User: What chemical problem does this site on a PLAT domain-containing protein from Streptomyces pose for a minibinder?

Advisor: The site is largely made of strands, where valines and aromatic rings lie among acidic and basic side chains. A binder has to cover the greasy patches while accommodating charges that are costly to strip of water. All structures and binding changes here are computational predictions, not observations.

User: The target sequence is: MRLRSKSMLFVAASVAFLSATTITSASAATGVVLSAETTGAFGDAYVTFASRTYASKIEFRSVDTLADGHHARLRLITKRSNGVQATWPWRINYGGKGAQPEWTTSLTDKEGIAEVRLQVCRGEGDALINCVYSDWRSNGLA

The starting binder is: MSEEERVEAKRAAINEMLYLADKGLKEKKIAKEAKEMKKLLKKALKDPSKIPESIRKRLKKVAARITKAEKLKLFKQRWFDRLLAAILQ

Predicted structure:
């Protein structure tokens, strides 16, 4: 006669799996939306904060809206708790009118990220022709 | 995640969507839907942990209408869906 019962297997499996589930706190994180538009350039972004010092995901989109041989570009600007601002690398859209490239990155500032905004520009080479800023948006974890 | 953290995440998502709805009021194509969205979100904000089913259903319907109206500069589909999911979790 087999001495092993099916109920022993169920008990062991149940305990192990129930103890291991949960804590999806990172998946519940909410981001802020940034957007701005100037002649020939639209940009938006979604910034997800993970801590006072860390934006774990920054999703950018640039839209070129004018057929004039120039480009669209955008960058994030951050403000620390003490009011000091930092500028981050440009993302440049060379695709011509209607092009909508996207980028995803992350960002750490050990001095803290209190607020973020987007700068959107029309440009040529290194020259900025016209620019606009989005609203400042707060890091709720700052 | 604690229940307090979950409720605060819902509150943050509601407030972000309210911000987007205020911008949508200035867009002729979706101004009516943005106004409805704002009203529903204010009701949801009263108790983010217990949003009534009628409000949840209405939010989904209004969101779907906004999504279909025009390509949305303020309401990129993917980010809009993430905010709505966070509100309704």
């Amino acid at each position: 006669m087999r001495l092993r019962s099916k109920s022993m297997l169920f008990v062991a499996a149940s305990v192990a799996f129930l103890s291991a589930t949960t804590i999806t706190s990172a998946s519940a994180a909410t981001g802020v939306v940034l957007s701005a538009e100037t002649t020939g350039a639209f940009g938006d972004a979604y910034v997800t904060f993970a801590s006072r010092t860390y934006a774990s995901k920054i999703e950018f989109r640039s839209v070129d809206t004018l057929a004039d041989g120039h480009h669209a570009r955008l960058r994030l600007i951050t403000k620390r708790s003490n009011g000091v601002q930092a500028t981050w690398p440009w993302r440049i859209n060379y695709g011509g009118k209607g092009a909508q490239p996207e980028w995803t990155t992350s960002l750490t500032d050990k001095e803290g990220i209190a607020e973020v905004r987007l700068q959107v520009c029309r440009g040529e080479g290194d020259a900025l022709i016209n620019c606009v800023y989005s609203d400042w948006r707060s890091n709720g974890l700052a | 995640m604690s229940e307090e953290e979950r409720v605060e995440a819902k509150r943050a998502a509601i407030n972000e969507m309210l911000y987007l709805a205020d911008k949508g009021l200035k867009e002729k194509k979706i101004a009516k839907e943005a106004k409805e969205m704002k009203k529903l979100l204010k009701k949801a904000l009263k108790d983010p942990s217990k949003i009534p089913e009628s409000i949840r259903k209405r939010l989904k319907k209004v969101a779907a209408r906004i999504t279909k109206a025009e390509k949305l500069k303020l309401f990129k589909q993917r980010w809009f869906d993430r905010l709505l999911a966070a509100i309704l979790q």

How do they meet?

Advisor: Mainly through the binder's first and fourth helices. In the first, Glu16, Tyr19, Leu20 and Lys23 face the target's Val32, Val33, Asp135 and Arg137. In the fourth, Trp79 lies across target residues including Val33 and Tyr46, while Arg78 and Arg82 pair with target Glu102 and Glu59, respectively.

User: Would the binder replacements Glu16Gln and Arg78Ala help or hurt the interaction?

Advisor: Hurt, by prediction. Glu16 forms a salt bridge with target Arg137 and a hydrogen bond to the backbone of target Val33. Neutral glutamine loses that backbone bond and offers Arg137 only a hydrogen bond. Ala78 cannot pair with target Glu102, and the binder shifts. The lost charge pairs probably matter, and the starting design remains the current lead.

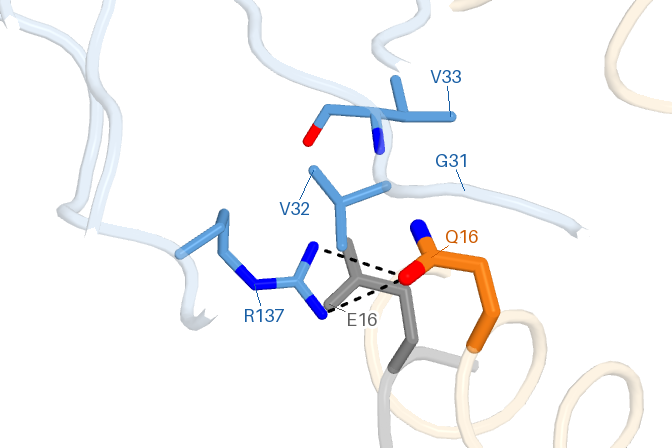
Glu16Gln near target Val32, Val33 and Arg137, with the old side chain gray, the new one orange and target residues blue. Throughout, dashed lines are the polar contacts of just the one model drawn; the description keeps to bonds found in a majority of the models.

User: Does a design with Ala9Asp, Ala12Pro, Leu72Met and Gln89Met bind less or more avidly than the current lead?

Advisor: Less avidly, the model predicts. Ala9 rests against target Ala28, which aspartate only grazes in a shifted pose. Met72 loses leucine's faint contact with target Arg61, and position 89 has no lasting contact either way. Proline at 12 may also distort the first helix, since it lacks a backbone hydrogen to donate.

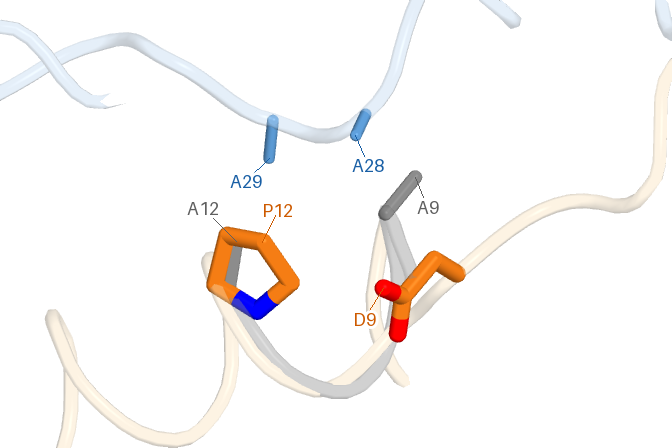
Ala9Asp and Ala12Pro near target Ala28 and Ala29.

User: Is the design with Leu40Phe and Ala86Ile predicted to be the better binder?

Advisor: Yes, predicted better, and it becomes the current lead. Position 40, in the second helix, stays off the target. In the fourth, Ile86 brushes target Thr30 and Tyr46, where alanine made no lasting contact. The binder shifts, settling its Ala12 against Thr30 and its Leu83 against Tyr46. That added packing may explain the gain, though neither replacement is tested alone.

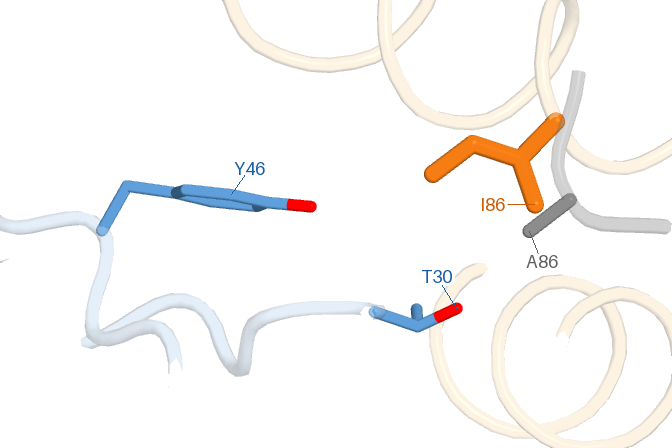
Ala86Ile near target Thr30 and Tyr46.

User: Would Glu16Ser with Arg82Gln help or hurt?

Advisor: Hurt badly, according to the prediction. The binder adopts a different pose, with Ser16 bonding to target Asp44 and Arg61, having left Val32, Val33 and Arg137. Gln82 hydrogen-bonds to target Tyr46 but gives up arginine's salt bridge with Glu59. The lost charge pairs may be what holds the two helices in register.

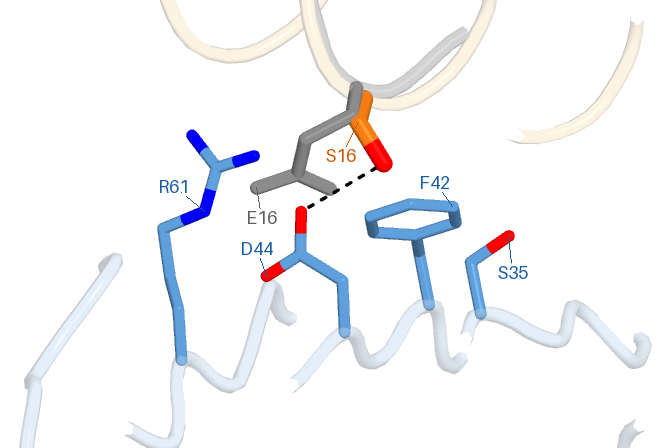
Glu16Ser near target Ser35, Phe42, Asp44 and Arg61.

User: Does Glu5Ser with Lys23Gln bind less or more avidly?

Advisor: Less avidly, as modelled. Both sit in the first helix. Glu5 only skims target Ser27, whereas Lys23 forms a salt bridge with target Asp135. Neither new residue holds a contact, and the salt bridge seems the more significant loss.

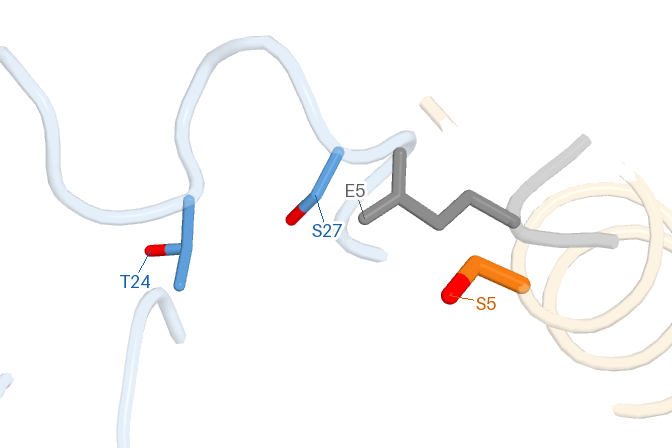
Glu5Ser near target Thr24 and Ser27.

User: Is Tyr19Phe with Arg82Ser predicted to improve on the current lead?

Advisor: No, predicted far worse. Phe19 still lies against target Arg137 but lacks the hydroxyl that bonds to Asp135. Ser82 loses the salt bridge to target Glu59 and scarcely reaches Tyr46. The binder shifts and its Lys73 gains contacts with target Glu37 and Phe42, apparently too little to compensate.

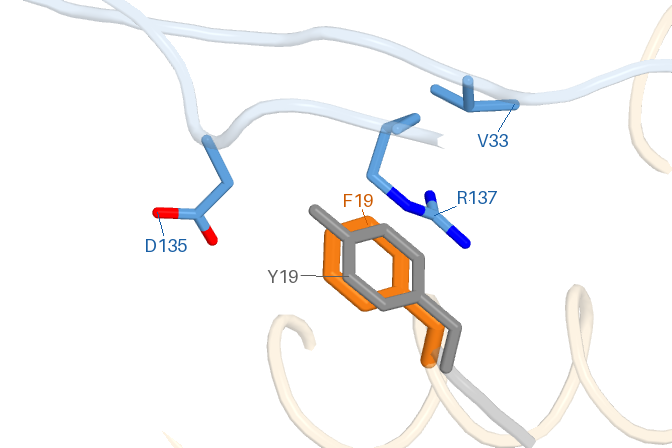
Tyr19Phe near target Val33, Asp135 and Arg137.

User: Would Glu5Asp, Arg78Lys, Leu83Pro and Ile86Leu together help or hurt?

Advisor: They are predicted to hurt greatly. In the current lead, Arg78 bridges target Asp44 and Glu102, while lysine pairs with Glu59 instead as the binder shifts. Pro83 loses most of leucine's contact with target Tyr46 and may kink the fourth helix. Asp5 and Leu86, like their predecessors, touch the target only lightly.

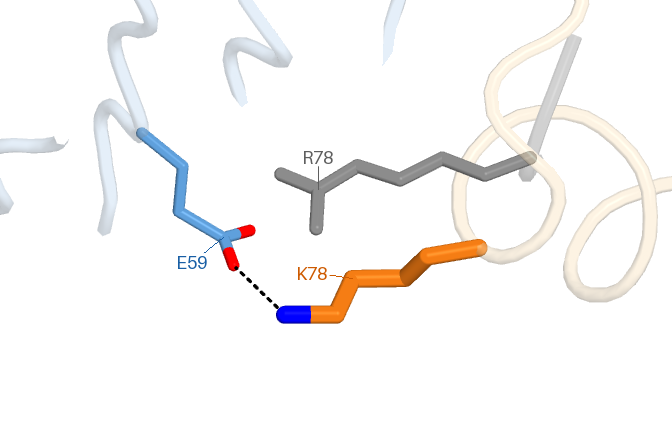
Arg78Lys near target Glu59.

User: Does Ala13Leu with Phe75Trp bind less or more avidly?

Advisor: Less avidly, by prediction. Phe75, in the loop before the fourth helix, nestles among target Phe42, Arg61 and Val63. Tryptophan keeps none of those contacts, perhaps because its larger ring fits poorly. Leu13 trades a light touch on target Thr30 for equally light ones on Ala29 and Tyr46, and binder Ala12 loses its packing against Thr30.

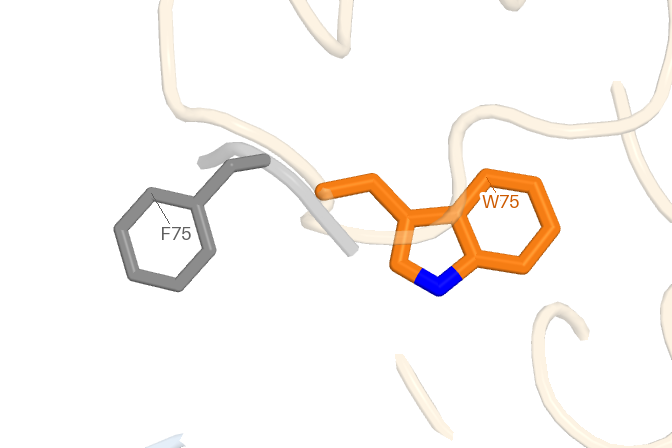
Phe75Trp, with no target residue close enough to be drawn.

User: Is the design with Glu4Ala, Lys76His, Trp79Asp and Leu83Ile predicted to be the better binder?

Advisor: Yes, predicted better, so all four carry forward. In a shifted pose, the loop's His76 leans on target Arg61 and hydrogen-bonds to Glu102, replacing lysine's contacts with Glu37 and Phe42. Binder Lys73 now lies against those two. Ile83 keeps leucine's contact with target Tyr46, and position 4 stays clear.

Asp79 still meets Tyr46, but sacrifices tryptophan's broad coverage and sits near the target's like-charged Asp44 and Glu59. Its contacts do not explain the gain, which may come despite it.

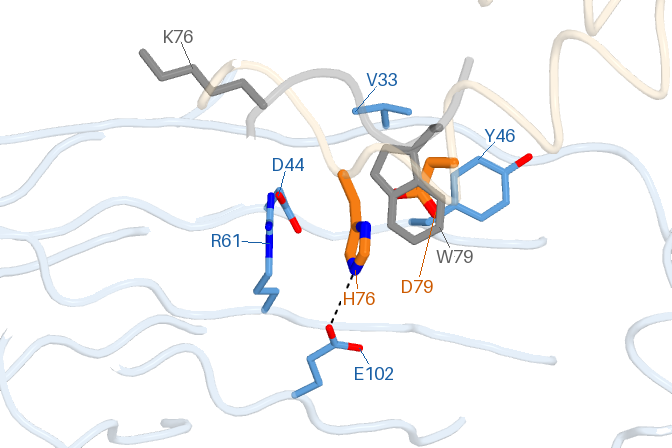
Trp79Asp and Lys76His near target Val33, Asp44, Tyr46, Arg61 and Glu102.

User: Would Glu5Phe with Tyr19Gln help or hurt?

Advisor: Hurt severely in the prediction, which finds no reliable placement for the binder. Glu5 merely grazes target Ser25, but Tyr19 bonds to target Asp135 and lays its ring against Arg137. Glutamine can form hydrogen bonds but has no ring, which plausibly contributes.

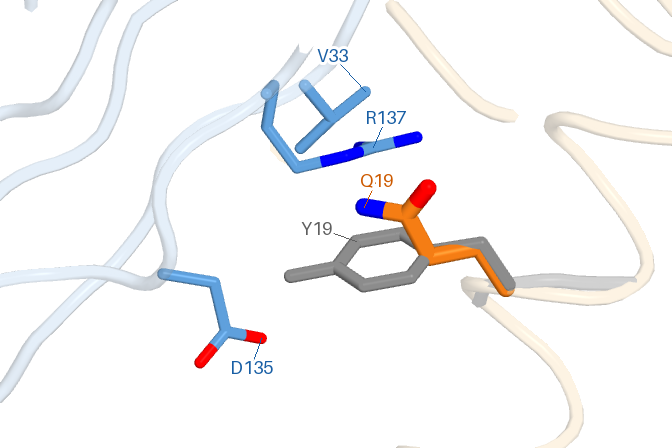
Tyr19Gln near target Val33, Asp135 and Arg137.

User: Does Glu5Asn with His76Leu bind less or more avidly?

Advisor: Far less avidly, the model suggests, and the pose is too uncertain to read new contacts from. Leucine's side chain cannot reproduce His76's hydrogen bond to target Glu102, and it brings a greasy group to a charged patch. With Glu5 so peripheral, position 76 is the likelier cause.

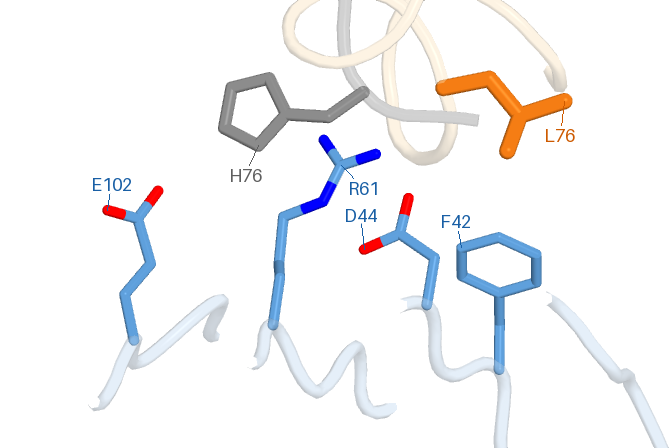
His76Leu near target Phe42, Asp44, Arg61 and Glu102.

User: Is Lys43Glu with Lys73His predicted to be better?

Advisor: Yes, predicted better, making this the current lead. His73 keeps lysine's packing against target Glu37 and Phe42, exchanging the salt bridge to Glu37 for a hydrogen bond. Position 43, in the second helix, stays off the target, and binder Lys23 loses a hydrogen bond to target Ser35. A compact ring may suit the spot beside Phe42, but the contacts offer no clear explanation.

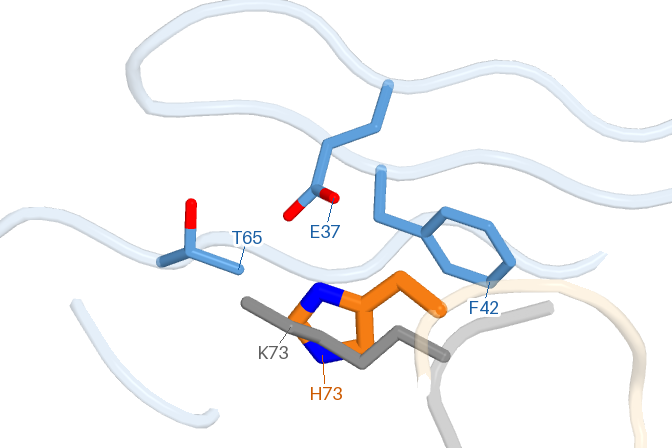
Lys73His near target Glu37, Phe42 and Thr65.

User: Would His73Asn with Arg82His help or hurt?

Advisor: Hurt a great deal, as computed. Asn73 leaves target Glu37 and Phe42 for Arg61. His82 rests against target Tyr46 but forms no salt bridge with Glu59, probably because histidine is shorter than arginine and mostly neutral. Either loss could be responsible.

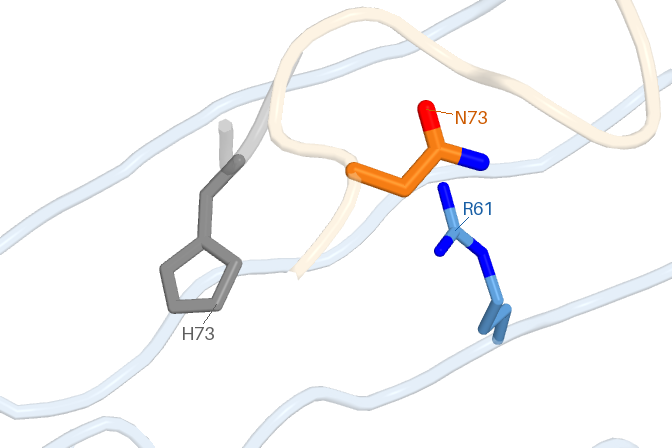
His73Asn near target Arg61.

User: Does Glu8Ala with His73Gln bind less or more avidly?

Advisor: About equally avidly, by prediction, so the current lead stays. Position 8 has no lasting target contact as either residue. Gln73 loses the hydrogen bond to target Glu37 yet still lies against Glu37 and Phe42. This suggests that packing there matters more than the bond, and that a ring is not essential.

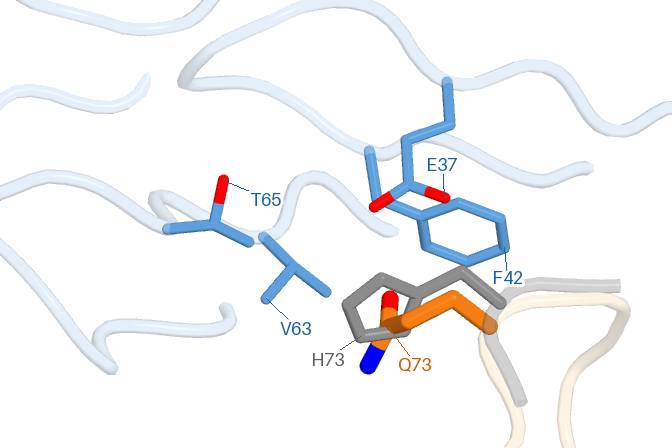
His73Gln near target Glu37, Phe42, Val63 and Thr65.

User: Is the design with Glu16Met, Leu20Met, His73Tyr and Ile83Phe predicted to be the better binder?

Advisor: No, predicted far worse, with no dependable pose. Methionine at 16 cannot supply the charge that pairs with target Arg137. The other replacements alter side chains already fitted against the target: Leu20 at Val33, His73 at Glu37 and Phe42, and Ile83 at Tyr46. The larger rings may crowd those spots, but the effects cannot be separated.

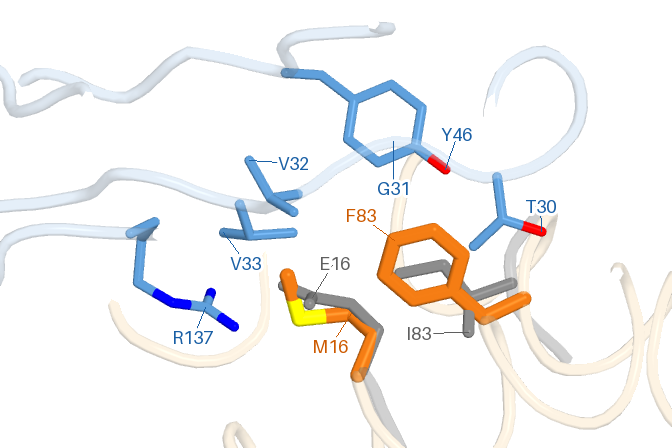
Glu16Met and Ile83Phe near target Val32, Val33, Tyr46 and Arg137.

User: Would Ala9His with Arg82Asp help or hurt?

Advisor: They are expected to hurt heavily, and the model cannot place the binder with confidence. Ala9 sits close enough for a backbone hydrogen bond with target Thr30, so histidine may be too bulky. Asp82 reverses the charge that paired with target Glu59, probably turning attraction into repulsion.

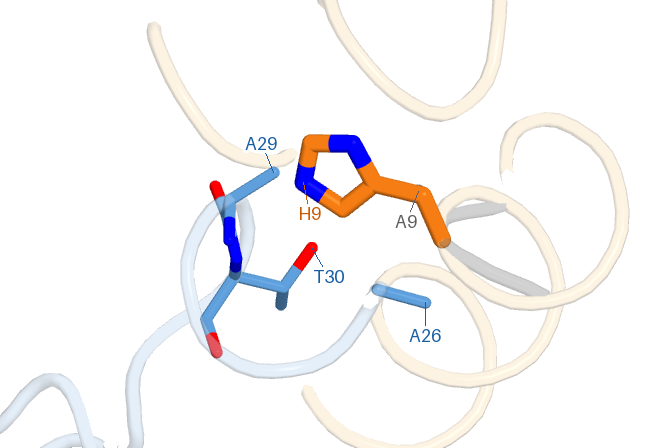
Ala9His near target Ala26, Ala29 and Thr30.

User: Which design is best overall?

Advisor: The one carrying Glu4Ala, Leu40Phe, Lys43Glu, Lys73His, Lys76His, Trp79Asp, Leu83Ile and Ala86Ile. It is predicted to bind far better than the start, with a confidently modelled interface.

Its sequence is: MSEAERVEAKRAAINEMLYLADKGLKEKKIAKEAKEMKKFLKEALKDPSKIPESIRKRLKKVAARITKAEKLHLFHQRDFDRILAIILQ

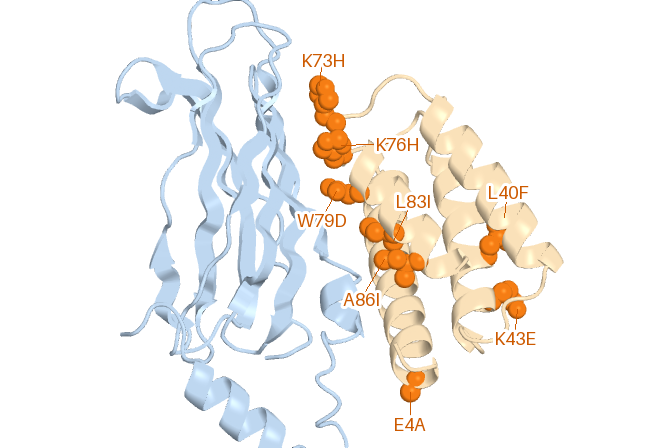
The final complex, with the target pale blue, the binder pale orange and side chains that differ from the start as orange spheres.

User: What does this target want from a binder?

Advisor: Because the replacements come in groups, each preference is an inference. In the first helix, the predictions favor glutamate at 16 for target Arg137 and the Val33 backbone, and tyrosine at 19 for target Asp135 and Arg137. Leucine at 20 covers target Val33, and small residues at 9 and 12 fit beside target Thr30.

In the loop, they favor histidine or glutamine at 73 against target Glu37 and Phe42, phenylalanine over tryptophan at 75, and histidine at 76 for target Arg61 and Glu102. In the fourth helix, they favor arginines at 78 and 82 facing the acidic patch around target Glu59 and Glu102, and branched hydrophobic residues at 83 and 86 against target Tyr46 and Thr30. Position 79 need not be aromatic.

The predictions argue against prolines in the contacting helices, extra bulk where the fit is already close, and removing the charge of binder Glu16 or Arg82.